# Reading a Nanobody Interface with a PadR Regulator

The starting design is a 122-residue nanobody that rests all three CDR loops against its target, a transcription regulator PadR N-terminal domain-containing protein.

Target sequence: MRVTLGVAVVLRIFLDDVAQPRYGYELMQRTGFASGKLYPILARLEASGWLEGEFEAGDPATLGRPQRRWYRLTDHGVASARHELARLHAQLSPSPAPLRPQVGPA

Starting nanobody: EVQLVESGGGLVQPGGSLRLSCAASGFTISGNRVGWFRQAPGQEREFVAWIIIILGFIYYSDSAKGRFTISRDNAKNTVYLQMNSLKPEDTGVYFCAKDSDLSLSPDGFDSWGQGTQVTVSS

In silico complex, binder last:
Amino acid sequence: MRVTLGVAVVLRIFLDDVAQPRYGYELMQRTGFASGKLYPILARLEASGWLEGEFEAGDPATLGRPQRRWYRLTDHGVASARHELARLHAQLSPSPAPLRPQVGPA
Amino acid sequence: EVQLVESGGGLVQPGGSLRLSCAASGFTISGNRVGWFRQAPGQEREFVAWIIIILGFIYYSDSAKGRFTISRDNAKNTVYLQMNSLKPEDTGVYFCAKDSDLSLSPDGFDSWGQGTQVTVSS
């Protein structure tokens, strides 16, 4: 799976505590990503076998609220995420892409 | 409404220090790349530094490296630029900008502040 900076931001949050399942609303709040940006990232990670997601157990009447969909890194996802974040950091550190000033309106 | 407001500019002697602030509203800086740029009169706007907040990835221009430090305070939704050992060539208007797509493209910054003047002269 290709890891862009947007994907890396999401993966960093999961790696902060791999045992902690995460809900989409929490991820939106922590990243500031809109749902239209976040959920395609989660879908790609799930399709690639890096994340698993499932609705929480119990029915809404017992929970007193709608069921939430949680996500967690798989074992493959943890190993892959650590590798890709390290690779991405090394690419930026030794030879960062130069950023030219924007020439558009101030 | 997305808004970036720079502050902390002023007049300072060579060798002095200033701390610039970029206060963000209408978005959370955590998922963004935030950059500092500067422009002297009659010059092209030039890159100074950027940070990707959640990743802790930071990059400085050659002119800033070793003298300037970019940082943030997530509780205040603010990015800082600590400028030390200031030189006359650091004079200009300093802008902050955000890149919400997390592109490393030079054209990736999609919102800009109005700028704050920094003047370094004896």
């Amino acid at each position: 799976m290709r890891v862009t900076l947007g994907v890396a931001v999401v993966l960093r949050i999961f790696l902060d505590d791999v045992a902690q399942p995460r809900y989409g609303y929490e991820l939106m709040q922590r990243t500031g990503f809109a749902s239209g940006k976040l959920y395609p990232i989660l879908a790609r990670l799930e399709a690639s076998g890096w994340l698993e997601g499932e609705f929480e157990a119990g029915d809404p009447a017992t929970l007193g609220r709608p069921q939430r969909r949680w996500y967690r890194l798989t074992d493959h996802g943890v190993a892959s995420a650590r590798h890709e974040l390290a690779r991405l950091h090394a690419q930026l550190s030794p030879s960062p892409a130069p950023l030219r000033p924007q020439v558009g309106p101030a | 409404e997305v808004q970036l407001v720079e502050s902390g500019g002023g007049l300072v002697q060579p060798g002095g220090s200033l701390r610039l602030s970029c206060a963000a509203s209408g978005f959370t800086i955590s998922g963004n790349r935030v950059g500092w740029f500067r422009q002297a009169p009659g010059q092209e706007r030039e890159f100074v530094a950027w940070i990707i907040i959640i990743l802790g990835f930071i990059y400085y221009s050659d002119s800033a490296k070793g003298r300037f430090t970019i940082s943030r305070d997530n509780a205040k939704n603010t990015v800082y630029l600590q400028m030390n050992s200031l030189k006359p060539e650091d004079t200009g208007v300093y802008f902050c900008a955000k890149d919400s797509d997390l592109s490393l493209s030079p054209d990736g910054f999609d919102s800009w502040g109005q700028g704050t003047q920094v003047t370094v002269s004896s």

Numbering is sequential along each chain and follows no antibody scheme. In CDR2, I52 lies against target L5, I54 and L55 cover the helical surface around target V9 and R12, and F57 meets target L88, H89 and L92. In CDR3, L102 and L104 touch target L5, while the S100 backbone hydrogen-bonds to target K37. G31 in CDR1 shares a backbone hydrogen bond with target T31.

All structures and binding effects here are computed, and none is measured. Each candidate alters the parent sequence, meaning the best design so far.

## L104F

How does L104F rate as a change to binding? Harmful, by prediction. This CDR3 residue keeps its contact with target L5 and now reaches L92, while binder S30 gains a hydrogen bond to the target R30 backbone. These added contacts do not explain the decline, and the starting design remains the parent sequence.

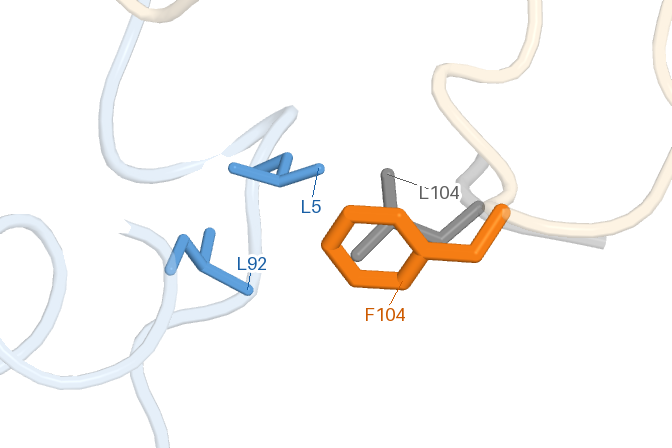
L104F near target L5 and L92, with the old binder laid onto the new pose, the old side chain gray, the new one orange and target residues blue. The close-ups each come from a single predicted structure, whose polar contacts are dashed; a bond that most other predictions lack is treated as absent in the text.

## L102K

Would L102K count as affinity maturation? Yes, predicted affinity improves. Leucine in CDR3 lies against target L5, V9 and F33, whereas lysine hydrogen-bonds through its backbone to target R2. The pose shifts: binder T28 meets target G32, binder Y59 meets target S93, and binder S30 bonds to the target R30 backbone, although binder S100 releases target K37.

The benefit may come from this reseating more than from the charge. L102K enters the parent sequence.

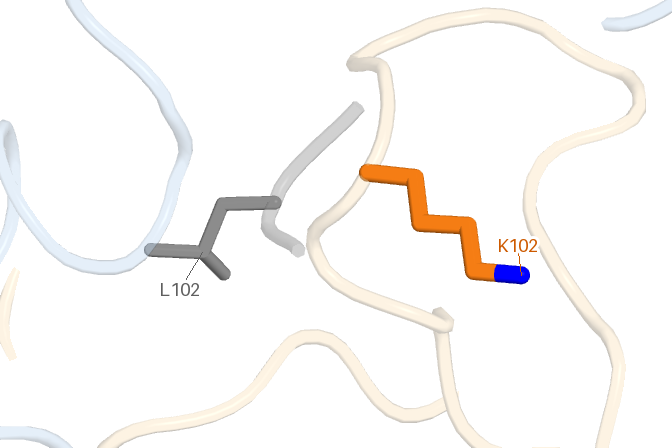
L102K, with the old binder laid onto the new pose and no target residue close enough to draw.

## G31T

Does G31T weaken binding? Yes, a large drop is predicted. The CDR1 glycine now only grazes target V9, T31 and F33. Threonine presses against the first two and bonds to the target T31 backbone, but binder T28 and S30 lose their contacts and I54 leaves target R12. A side chain here seems to displace its neighbors.

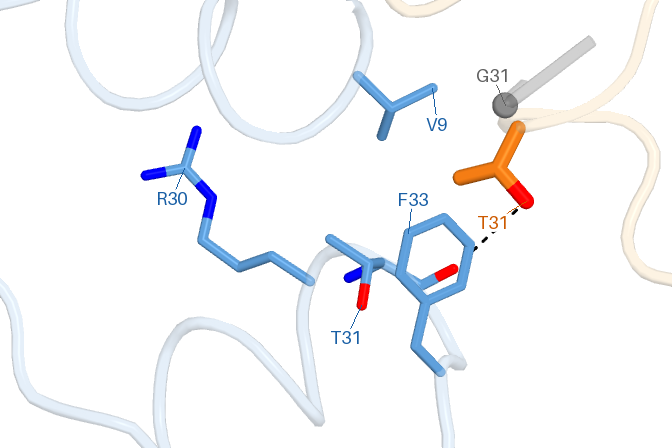
G31T among target V9, R30, T31 and F33.

## D101F

Is D101F a gain, a loss or neutral? A large predicted loss. This CDR3 aspartate hydrogen-bonds to the backbone of target L5 and G6 and forms a salt bridge with target K37. Phenylalanine can do neither, which may explain the result, though the candidate yields no reliable pose to inspect.

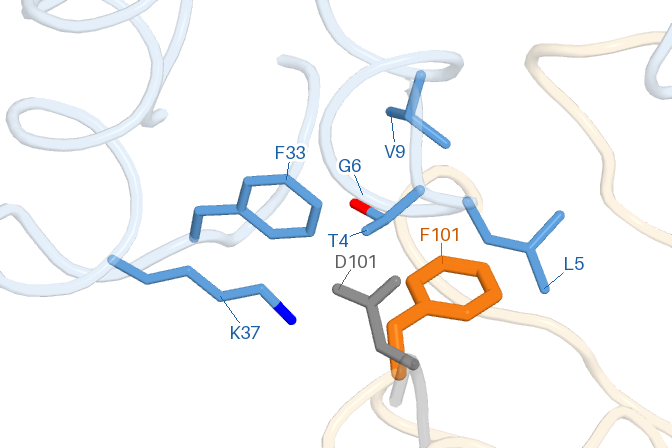
D101F near target L5, G6, F33 and K37.

## I52L

What is expected of I52L relative to the parent sequence? Binding is likely impaired. Leucine keeps this CDR2 position on target L5 and adds V9, and binder R33 also reaches target L5. However, binder I54 loses target T31, so moving the side chain's branch may unsettle nearby packing.

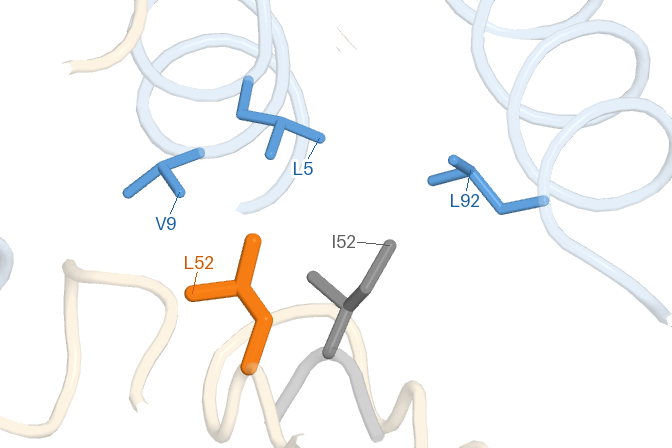
I52L beside target L5, V9 and L92.

## D101Y

How should we rate D101Y? Very harmful to predicted binding. Tyrosine lies against target L5, G6, F33 and K37, and binder P106 gains target L92, but the aspartate's hydrogen bonds and salt bridge disappear. Broader packing apparently cannot replace a carboxylate placed between the start of a helix and a lysine.

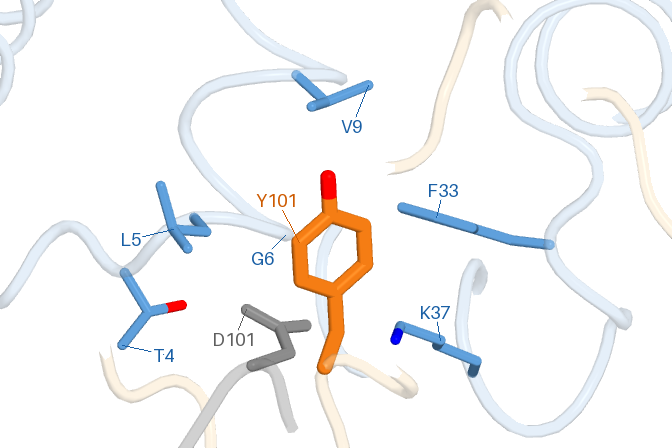
D101Y among target L5, G6, F33 and K37.

## I52F

Would I52F mature affinity? No, it sharply erodes computed affinity. The ring touches target L5, as isoleucine does, but binder I54 loses target I13 and T31, and binder S30 loses its hydrogen bond. As with leucine, the cost seems to fall on the neighbors.

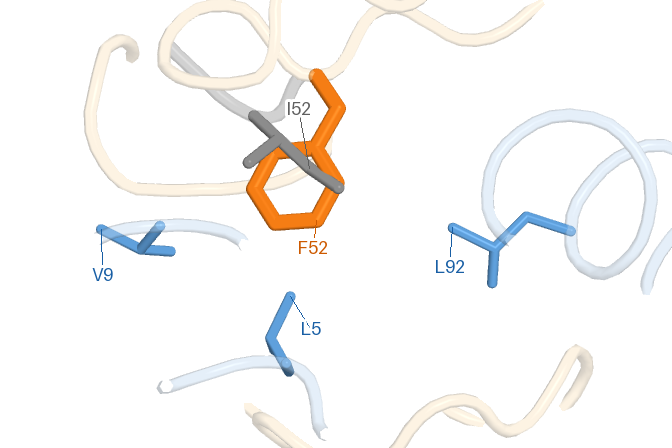
I52F near target L5, V9 and L92.

## G31N

Does G31N loosen binding? Yes, greatly, in the model. Where glycine makes only slight contact, asparagine bonds to the target T31 backbone. Binder T28, S30 and I54 lose the same contacts as with threonine, suggesting that one new bond cannot repay the disturbance.

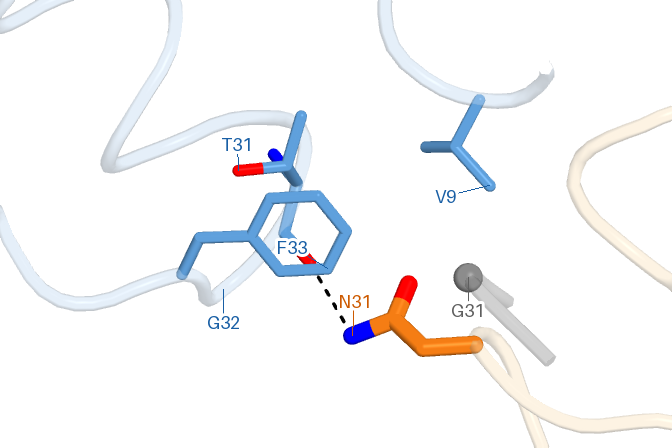
G31N beside target V9, T31, G32 and F33.

## L55Y

Gain, loss or neutral for L55Y? A steep predicted loss. Leucine in CDR2 fits against target A8, V9 and R12. Tyrosine may be too bulky for that spot, but its pose is too uncertain to confirm this.

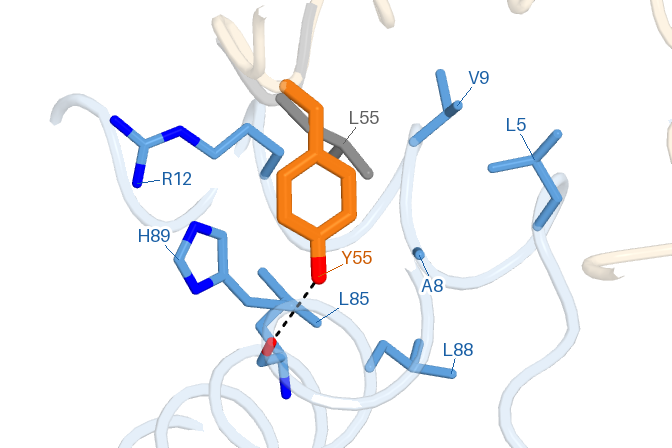
L55Y near target A8, V9, R12 and L88.

## Y59V

How should Y59V compare with the parent sequence? Predicted binding is about the same. Tyrosine in CDR2 touches target S93 and P94, while valine keeps only P94. The ring's packing appears to add little, and the substitution is not carried forward.

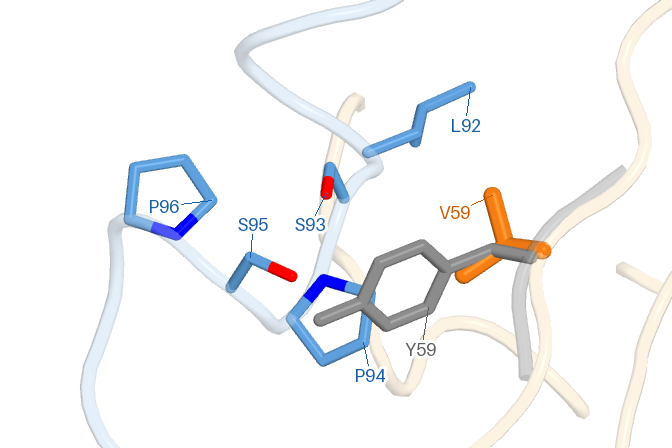
Y59V alongside target L92 through P96.

## F57N

How does F57N rate? Strongly harmful, the prediction says. The CDR2 ring rests on target H89, and asparagine hydrogen-bonds to that histidine instead. Although binder I52 and Y59 both gain target L92, a small polar group seems a poor exchange for aromatic packing.

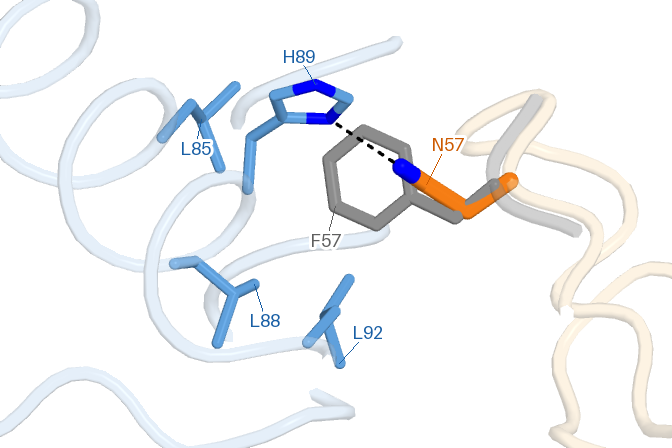
F57N near target L85, L88, H89 and L92.

## L104D

Is L104D an affinity-maturing substitution? No, modelled affinity falls a long way. Leucine now lies against target T4, L5 and L88, whereas aspartate merely brushes target R44. The pose shifts, costing binder T28, I54 and Y59 a contact each. This largely nonpolar patch probably resists burying a charge.

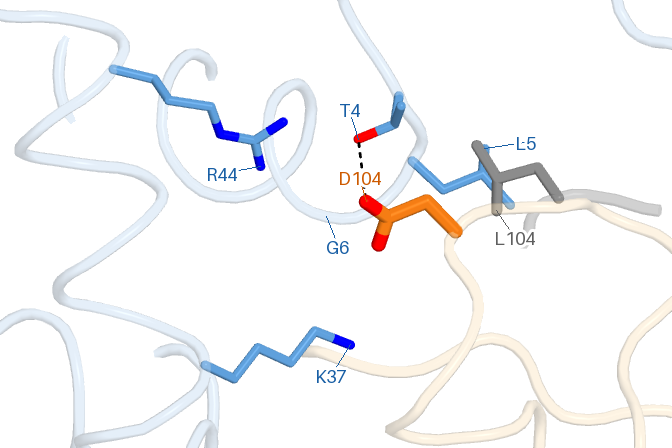
L104D near target T4, L5, K37 and R44, with the old binder laid onto the new pose.

## D99M

Does D99M weaken binding? Yes, it is expected to do so severely. The CDR3 aspartate touches target L5, while methionine finds no stable partner, and binder D101 loses its bond to the target G6 backbone. D99 may help hold the loop so that D101 can engage.

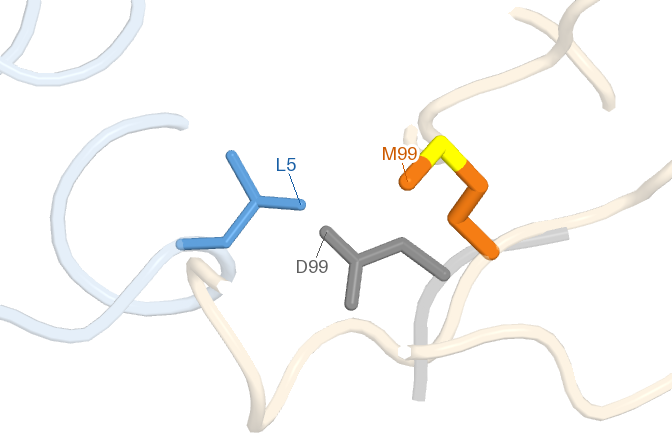
D99M beside target L5.

## I54V

Should we call I54V a gain, a loss or neutral? A large computed loss. Isoleucine spans target V9, R12, I13 and T31. Valine, one carbon smaller, misses target T31, and binder Y59 also loses target P94. The site seems to require isoleucine's full reach.

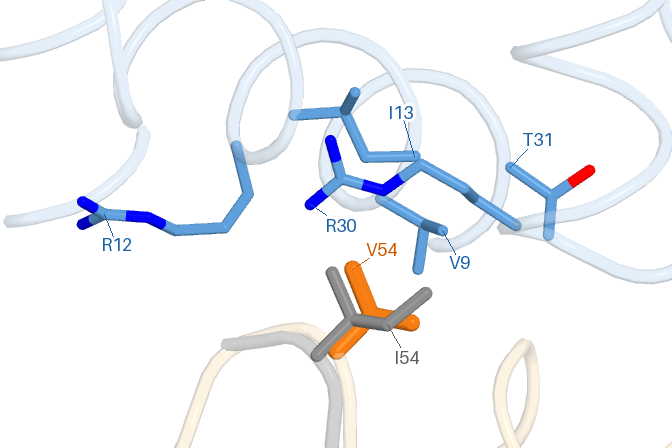
I54V among target V9, R12, I13 and T31.

## I54E

What do we expect of I54E against the parent sequence? Predicted binding is badly impaired. Isoleucine's packing dwindles to a glancing touch on target R12, and binder T28 and S30 lose their contacts. Glutamate could in principle pair with that arginine, but the site appears to favor nonpolar packing.

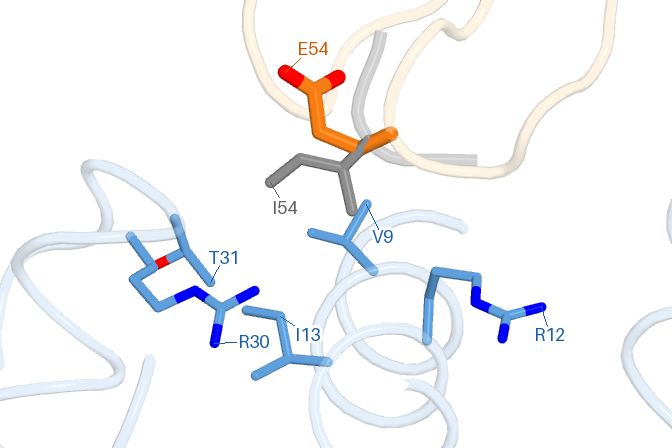
I54E near target V9, R12, I13 and T31.

## Y59H

How does Y59H rate as a change to binding? Beneficial, by prediction. Tyrosine leans on target S93 and P94, whereas histidine hydrogen-bonds to target S95 and the S93 backbone. The binder's framework also gains contacts, F37 with target P96 and E44 with target P98 and L99.

Since valine changes little here, the advantage plausibly comes from histidine's polar ring rather than smaller size alone. Y59H joins L102K in the parent sequence.

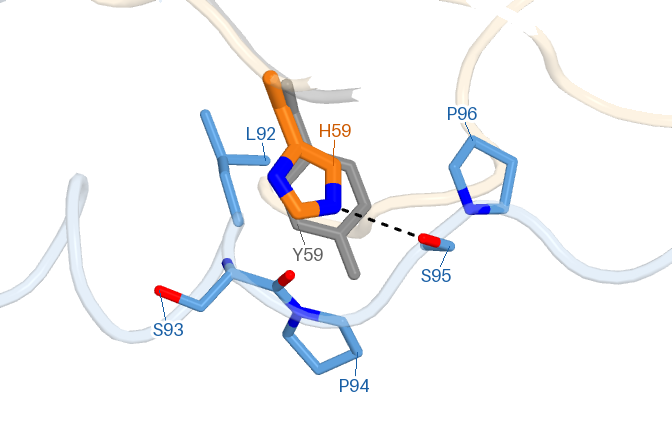
Y59H alongside target S93, P94, S95 and P96.

## L55Q

Would L55Q mature affinity? No, predicted affinity drops steeply. Glutamine puts an amide where leucine meets target A8, V9 and R12, and no dependable pose emerges. Together with tyrosine, it suggests that both leucine's shape and its nonpolar character matter.

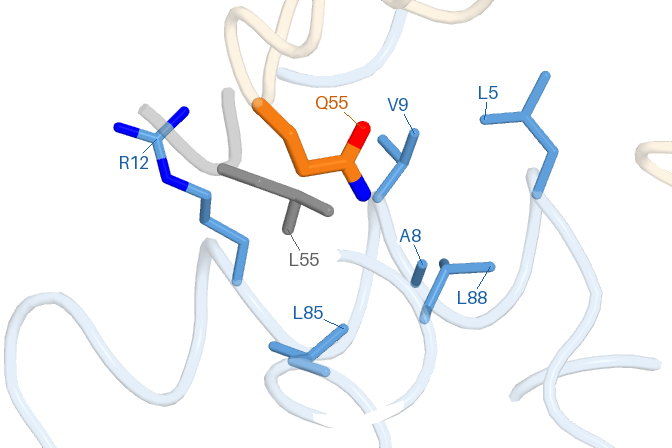
L55Q near target A8, V9, R12 and L85.

## G31W

Does G31W weaken binding? Yes, by a wide computed margin. Replacing glycine's light touch, tryptophan rests on target R30 and T31 and bonds to the R30 backbone. The pose shifts, and although binder H59 gains packing with target S93 and P94, binder T28, S30 and F37 lose contacts. Again, this position seems to lack room for a side chain.

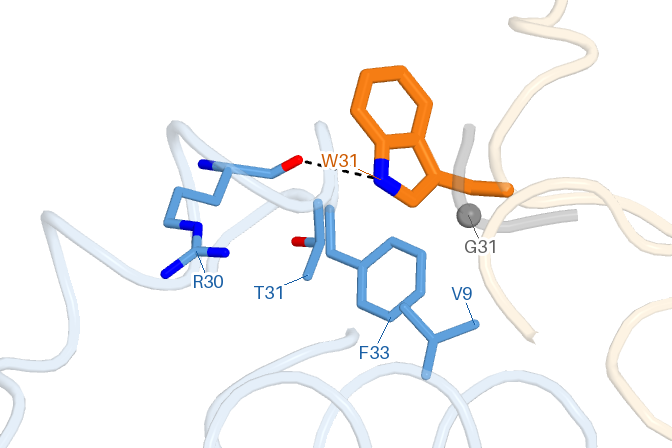
G31W beside target V9, R30, T31 and F33.

## Y59H/L102K

The best design overall carries Y59H/L102K. It is predicted to bind far better than the start, with a confidently modelled interface.

Final sequence: EVQLVESGGGLVQPGGSLRLSCAASGFTISGNRVGWFRQAPGQEREFVAWIIIILGFIHYSDSAKGRFTISRDNAKNTVYLQMNSLKPEDTGVYFCAKDSDKSLSPDGFDSWGQGTQVTVSS

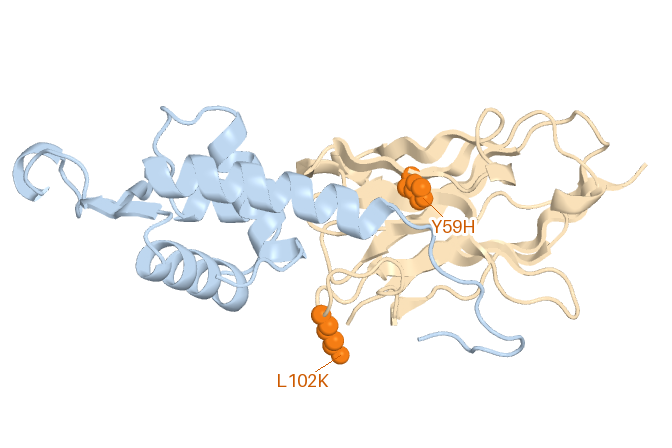
The whole final complex, with the target pale blue, the binder pale orange and the Y59H/L102K side chains as orange spheres.

So what does this target want from a binder? On its helices, the predictions favor closely fitted nonpolar side chains: isoleucine at binder positions 52 and 54, leucine at 55 against target A8, V9 and R12, and phenylalanine at 57 against target H89. In CDR3 they favor D101 pairing with target K37, D99 beside it, lysine over leucine at 102, and leucine at 104.

Along the target's proline-rich tail, they favor a hydrogen-bonding histidine at binder position 59, with framework residues F37, E44, R45, F47, W50 and W112 gathered around target P96 and L99.

They argue against adding a side chain at binder position 31, reshaping 52, 54 or 55, putting an aromatic ring at 101 or 104, and placing polar or charged groups at 54, 55, 57 or 104. A new local contact deserves caution whenever neighboring residues lose theirs.